Side-chain changes in a nanobody against a winged helix-turn-helix protein

The target is a winged helix-turn-helix domain-containing protein from Betaproteobacteria.

Target sequence: MEKEKAPQTRREALEQIRREHSGNSISTQCARLEAALDRLGSITTFEASRLLDIYHPPARALNLRKRGFQILTVRATVETEAGKRHRVGKYVLLARPQAVAT

Starting nanobody, numbered sequentially rather than by an antibody scheme: EVQLVESGGGLVQPGGSLTLSCAASGFTFGDFVMAWYRQAPGKKRELVAGIDSVGTTLYMDSVKGRFTISRDNAKNSVYLQMNSLRAEDTAVYYCAARDISYDSASPLTDYWGQGTLVTVSS

Here is the predicted structure of the unmutated complex.
């Protein structure tokens, strides 16, 4: 099928990932986080929550770490919807599992 | 143009120490996560350690407690202090930079150095 055009923004890319992995299970949320890290290399906790419907982004990142994903959590300063600069988490993928047989 | 140049590799006995350096140019150093990767003969390249602009680190379990990554933003340099070296640490070590400030739908662009060889042999 004609699948979606290449996204032009991070928001479009993240929304496409959400549509590709619909549902609310922990495994589905992990799949969305994995796809975002795989395709974009990084994602903020805000993006994971707002655009990927991930209820507890740190817990899903931990799930991926236990599967062998090497994810550095950095702190970024952003102006948030709350109107102040906040330090938020950003997940940066440094390596995928190399020995995982799945 | 972005350039990363590694140095400090060499031959060392098991249990010995080496310090690797990576000099970076052509970008604002503070906008990047820096990392060391290594590739042993016949093996895939693997992550060793990473560090962000404020000193947050990540280490692979195989090197925790033995290796320390650090960076000096004033010198645009990143270092890997390697202690208690073992034969399995023998590899070409690569410095890599990833721009985490980039906001696009495309994958992040990684920059790589040419590598420096570390041989651990008795």
């Amino acid at each position: 099928m004609e699948k979606e055009k290449a996204p032009q923004t991070r928001r479009e890319a993240l929304e496409q990932i959400r549509r590709e992995h619909s549902g609310n299970s922990i495994s589905t949320q992990c799949a969305r986080l994995e796809a975002a890290l795989d395709r974009l290399g990084s994602i903020t906790t805000f993006e994971a929550s707002r655009l990927l419907d991930i209820y507890h982004p740190p817990a899903r990142a931990l799930n991926l770490r236990k599967r062998g994903f090497q994810i550095l959590t950095v702190r970024a300063t952003v102006e948030t919807e709350a109107g102040k600069r906040h330090r938020v988490g950003k997940y940066v993928l440094l390596a995928r599992p190399q020995a995982v047989a799945t | 143009e972005v350039q990363l140049v590694e140095s400090g590799g060499g031959l060392v006995q098991p249990g010995g120490s080496l310090t690797l350096s990576c000099a970076a140019s052509g970008f604002t150093f503070g906008d990047f996560v820096m990392a060391w990767y290594r590739q042993a003969p016949g093996k895939k390249r693997e992550l060793v350690a990473g560090i962000d602009s404020v000193g947050t680190t990540l280490y692979m379990d195989s090197v925790k407690g033995r290796f320390t990554i650090s960076r000096d933003n004033a010198k645009n340099s990143v270092y890997l202090q390697m202690n208690s070296l073992r034969a399995e640490d023998t590899a070409v070590y690569y410095c890599a930079a990833r721009d985490i400030s980039y906001d696009s739908a495309s994958p992040l662009t990684d920059y790589w150095g040419q590598g420096t060889l570390v041989t651990v042999s008795s």

None of these binders has been made or assayed; all structures and binding effects are predictions.

The first candidate, D103W, replaces a CDR3 aspartate that rests against target Arg10. It likely leaves complex formation unaffected, so the starting design remains the current lead. Trp103 only grazes Arg10, which suggests that the large ring finds little to hold and that the negative charge is dispensable.

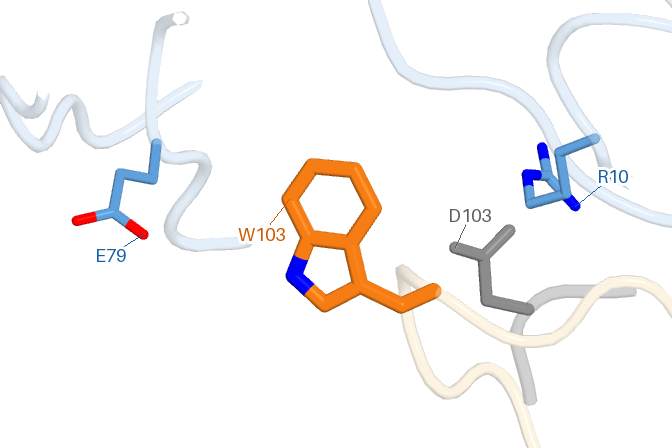
D103W with target Arg10 and Glu79, showing the old side chain in gray, the new one in orange and target residues in blue. These views use one predicted model apiece and draw its polar contacts as dashes; the description keeps to bonds found in a majority of the models.

D52R/S106P changes CDR2 Asp52, which lies against target Val74, and CDR3 Ser106, which brushes target Arg39 and Leu40. This variant is predicted to be a far weaker binder and is dropped. It cannot be placed reliably on the target. Either the bulky charge reversal or proline's restraint on the loop could be responsible.

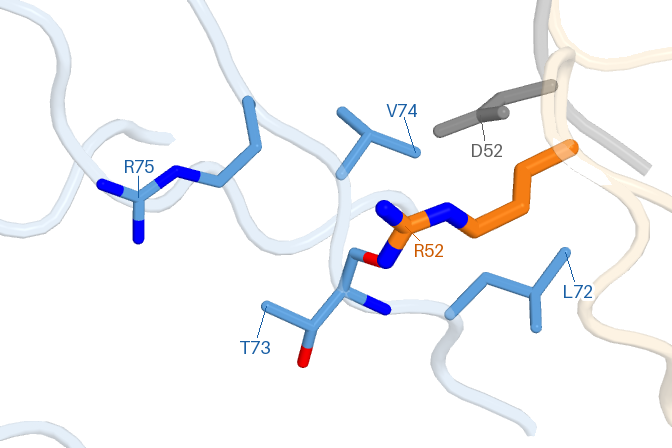
D52R with target Leu72, Thr73, Val74 and Arg75.

D103S/A105P alters two CDR3 residues, Asp103 against target Arg10 and Ala105 against target Thr9. Once both changes are in the sequence, affinity is expected to be about the same, and neither is kept. Ser103 has no lasting contact and Pro105 only skims target Arg10, while binder Tyr102 now meets target Val78. The losses and the gain may cancel.

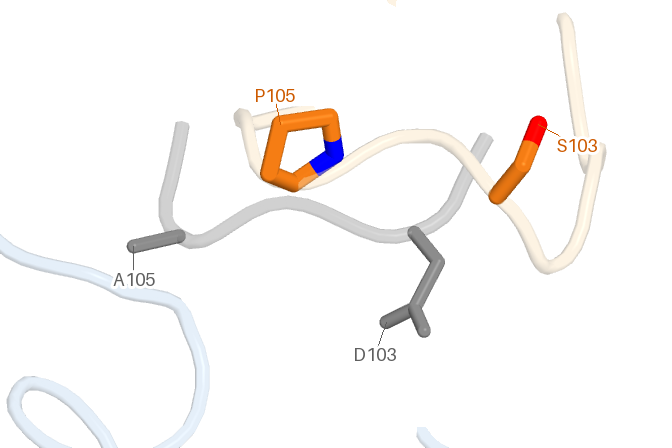
D103S/A105P, with the old binder laid onto the new pose.

L58V/R98L changes CDR2 Leu58, which covers target Gln70, Ile71 and Leu72, and CDR3 Arg98, which hydrogen-bonds to the backbone of target Leu93. The prediction is a loss in affinity, so the current lead stands. Val58 reaches only Leu72, and Leu98 trades the hydrogen bond for contact with target Leu94. Binder Met60 leaves target Gln70, although binder Leu108 gains a backbone hydrogen bond with target Leu40. Reduced coverage of the strand and the missing arginine bond could both contribute.

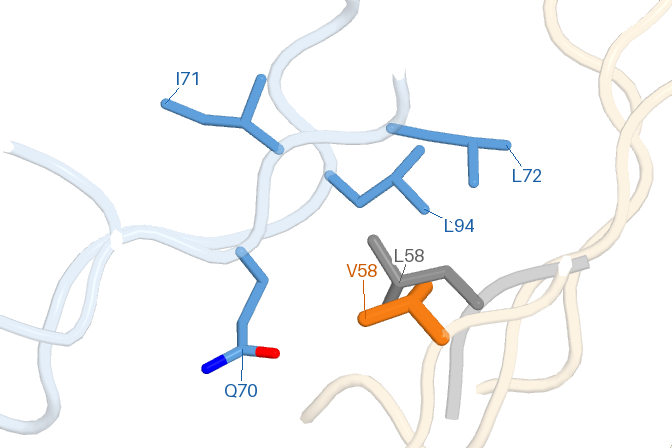
L58V with target Gln70, Ile71, Leu72 and Leu94.

In CDR3, S101Y/A105P replaces Ser101, which has no stable partner, and Ala105, which touches target Thr9. The pair likely favors complex formation and becomes the current lead. Tyr101 lies against target Ala76 and hydrogen-bonds to the backbone of Thr77, while Pro105 fits along the target loop at Pro7, Gln8 and Thr9. Binder Val33 gains target Leu94, and binder Ile100 loses target Val92. Tyrosine plausibly supplies reach that serine lacks, and proline may steady CDR3. Neither can take sole credit, and the same proline brings no predicted gain when paired with D103S.

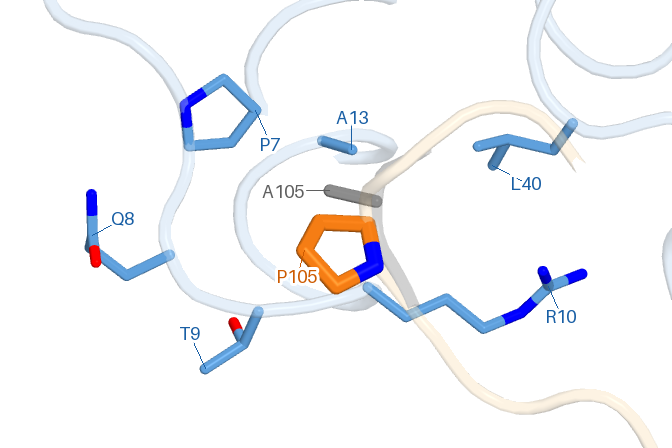
A105P with target Pro7, Gln8, Thr9, Arg10, Ala13 and Leu40.

F32Y adds a hydroxyl to CDR1 Phe32, which makes no steady contact with the target. The variant is modelled as a much weaker binder than the current lead and is set aside. Tyr32 finds no partner either, but binder Tyr101 loses its hold on target Ala76 and Thr77. The effect may be indirect, with the hydroxyl disturbing how CDR1 supports CDR3.

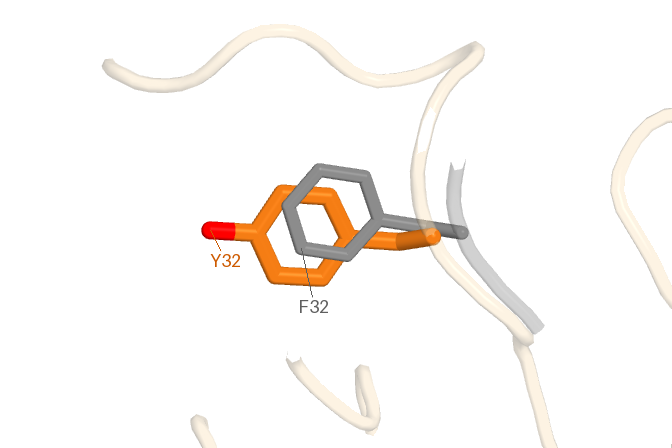
The F32Y change in the binder.

V33Y replaces the neighboring CDR1 valine, which nestles against target Leu72 and Leu94. With tyrosine there, predicted affinity is far lower, and valine stays. No dependable bound arrangement emerges. The ring is probably too large for a hydrophobic patch that suits a short, branched side chain.

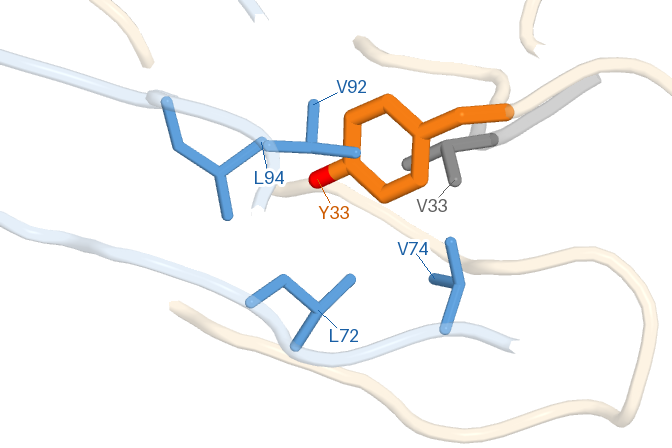
V33Y with target Leu72, Val74, Val92 and Leu94.

V54E puts an acid in place of CDR2 Val54, which has no consistent target contact. The computed result is a gain in affinity, and this candidate becomes the current lead. Glu54 forms a salt bridge with target Arg87. Its length and negative charge seem to let an idle position reach a complementary partner.

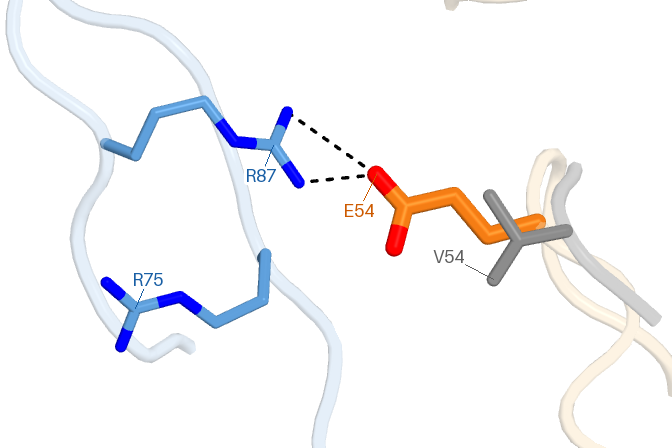
V54E with target Arg75 and Arg87.

P105M replaces the CDR3 proline lying along target Pro7, Gln8 and Thr9. It likely disfavors complex formation strongly and is not kept. Met105 settles on nothing, and the backbone hydrogen bonds from binder Tyr102 to target Arg10 and from binder Leu108 to target Arg39 disappear, though binder Ile100 picks up target Val74. Proline's compact, rigid ring may shape the loop in a way that flexible methionine cannot.

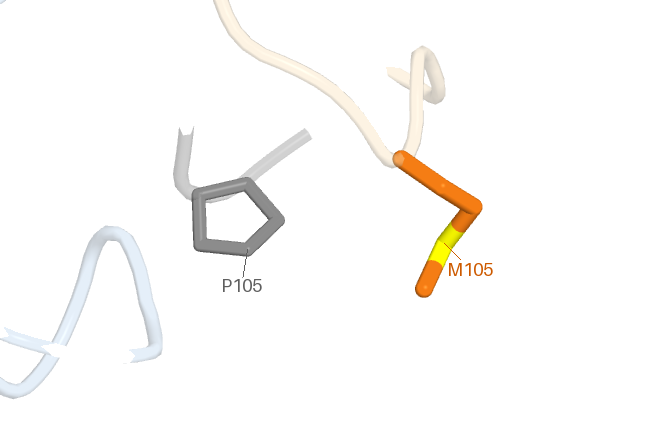
P105M, with the old binder superimposed on the new pose.

R98S shortens binder Arg98, which in the current lead touches target Gly41 and hydrogen-bonds to the backbones of Gly41 and Leu93. This variant is predicted to bind far more weakly, so arginine stays. Ser98 holds no contact, and binder Leu108 moves its backbone bond from target Arg39 to Leu40 while leaning on Gly41. Serine is presumably too short to bridge the two stretches of target backbone.

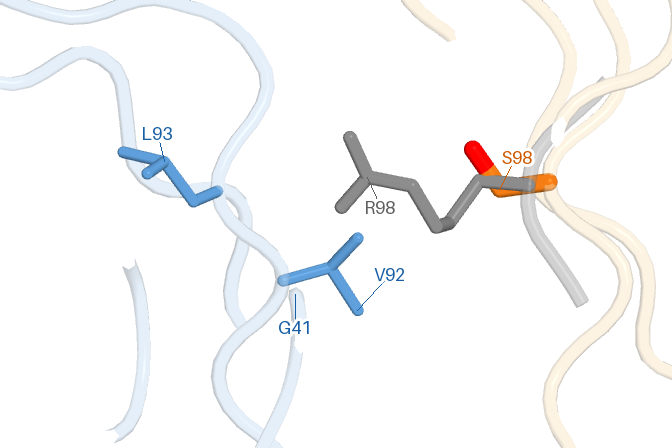
R98S with target Gly41, Val92 and Leu93.

L58I/Y101R changes binder Leu58, spread over target Gln70, Ile71 and Leu72, and binder Tyr101, which rests on target Ala76 and Thr77 and bonds to the latter's backbone. With both in place, affinity is expected to be much lower, and the pair is dropped. Ile58 misses Ile71, and Arg101 merely brushes target Lys90. Binder Pro105 also loses target Pro7 and Gln8, and binder Leu108 its bond to target Arg39. Removing the aromatic ring may loosen CDR3, but its share cannot be separated from that of the altered branching at position 58.

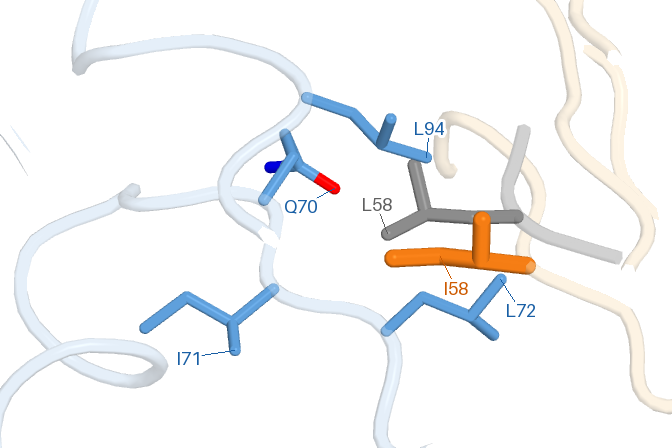
L58I with target Gln70, Ile71, Leu72 and Leu94.

R98L, now alone, replaces the arginine that links target Gly41 and Leu93. The calculation gives a large loss in affinity, leaving the current lead in place. Leu98 makes only glancing contact with target Val92 and Leu94. Binder Ile100 takes over from Val33 at target Val92, and binder Asp103 meets target Arg10, but binder Tyr101 and Tyr102 lose their hydrogen bonds. Leucine's side chain cannot donate hydrogen bonds, and nonpolar contact appears to be no substitute.

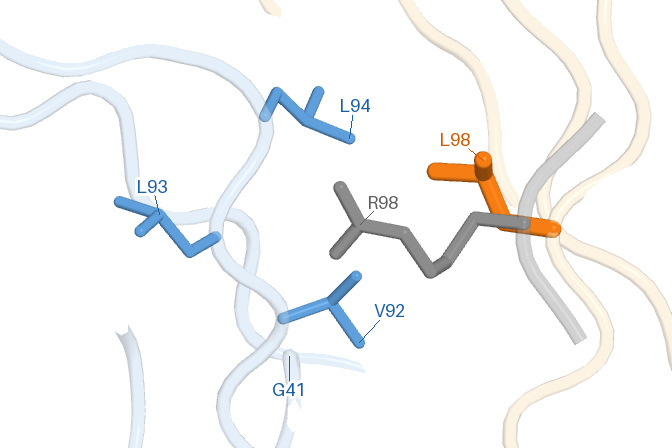
R98L with target Gly41, Val92, Leu93 and Leu94.

P107Y replaces a CDR3 proline that just reaches target Arg39. It likely disfavors complex formation and is not carried forward. Tyr107 engages Arg39 no better, and the backbone bonds from binder Tyr102 and Leu108 to target Arg10 and Arg39 are lost. This proline probably matters more for loop shape than for direct contact.

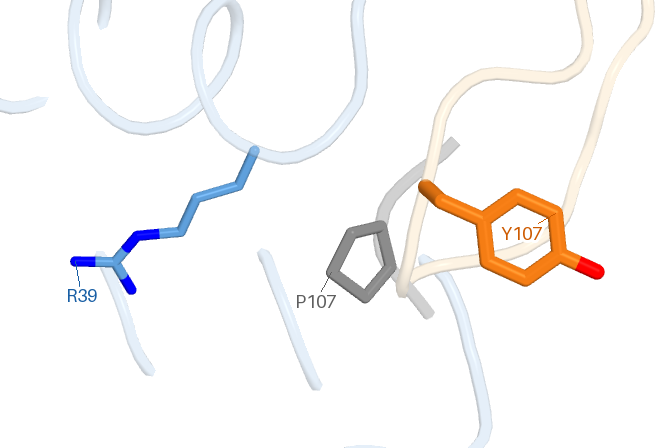
P107Y with target Arg39.

R98W puts tryptophan where binder Arg98 bonds to target Gly41 and Leu93. The variant is modelled as a far weaker binder and is discarded. Trp98 has no persistent contact. Binder Asp103 gains target Arg10, but binder Tyr101 slips off target Ala76, and binder Tyr102 and Leu108 lose their backbone bonds. Small, aliphatic and aromatic replacements all fare badly, which points to a need for arginine's combination of reach and hydrogen-bond donors.

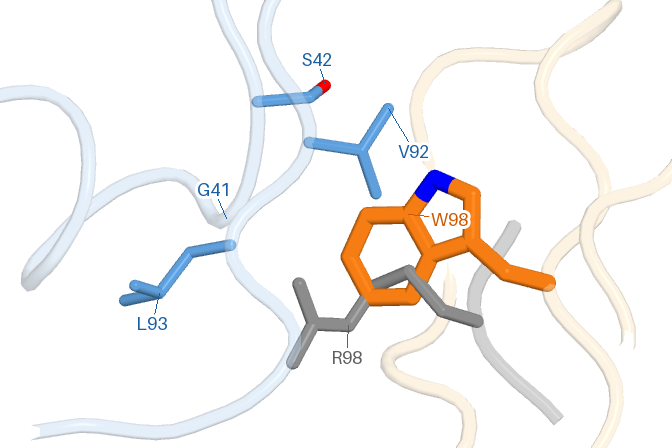
R98W with target Gly41, Ser42, Val92 and Leu93.

V33F changes binder Val33, now seated among target Leu72, Val92 and Leu94. Once phenylalanine is there, predicted affinity is far lower, and valine is retained. As with tyrosine, no trustworthy pose is found. Since this ring has no hydroxyl, bulk is the likely shared problem.

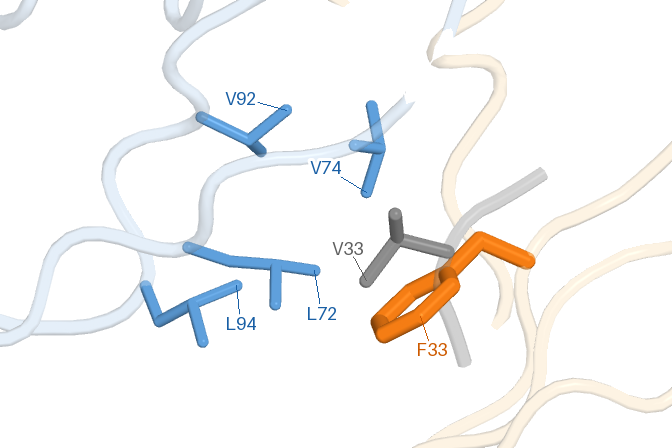
V33F with target Leu72, Val74, Val92 and Leu94.

L108E replaces the CDR3 leucine that touches target Leu40 and shares a backbone hydrogen bond with target Arg39. The prediction is essentially no change in affinity, so the current lead stands. Glu108 hydrogen-bonds to target Ser42. Binder Arg98 gains contact with target Val92 as binder Val33 loses it, and binder Tyr102 loses its bond to target Arg10. This looks like an even exchange.

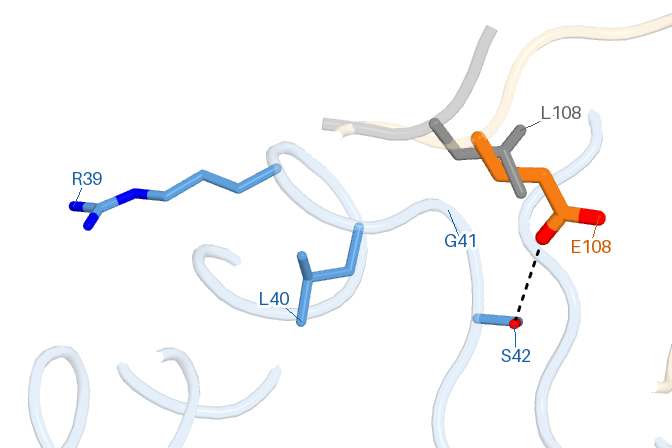
L108E with target Arg39, Leu40, Gly41 and Ser42.

The best design of the series carries V54E/S101Y/A105P. It is predicted to bind far better than the start, with a confidently modelled interface.

Final sequence: EVQLVESGGGLVQPGGSLTLSCAASGFTFGDFVMAWYRQAPGKKRELVAGIDSEGTTLYMDSVKGRFTISRDNAKNSVYLQMNSLRAEDTAVYYCAARDIYYDSPSPLTDYWGQGTLVTVSS

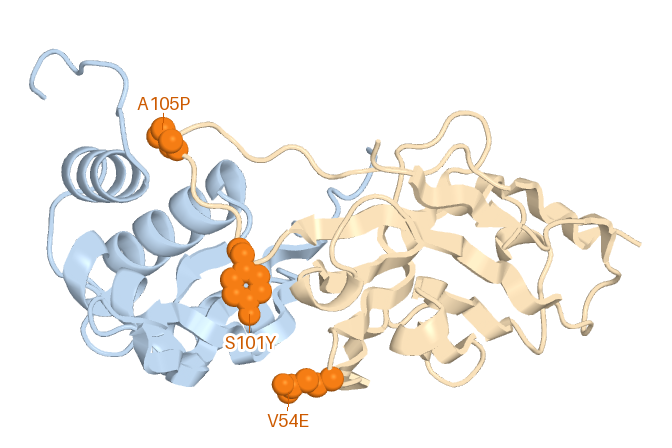
The whole final complex, with the target pale blue, the binder pale orange and side chains that differ from the start as orange spheres.

Against this target, the predictions favor a binder that covers the strands with closely fitting aliphatic side chains. Binder Val33 sits on target Leu72, Val92 and Leu94, and binder Leu58 on target Gln70 through Leu72. Framework Leu47 and Met60 extend that surface, and framework Tyr37 bonds to the backbone of target Leu94, though these three are never varied. Binder Asp52 rests on target Val74 and is changed only as part of a pair.

Around that patch, they favor arginine at binder position 98 to bridge the backbones of target Gly41 and Leu93, and glutamate at 54 to pair with target Arg87. They also favor tyrosine at 101 against target Ala76 and Thr77, together with proline at 105 along target Pro7 through Thr9. Binder positions 103 and 108 tolerate the replacements tried. The changes to avoid, by these predictions, are aromatic rings at 33, a hydroxyl on Phe32, replacement of Arg98, and loss of the prolines at 105 and 107, which appear to hold the CDR3 backbone where it can bond to the target.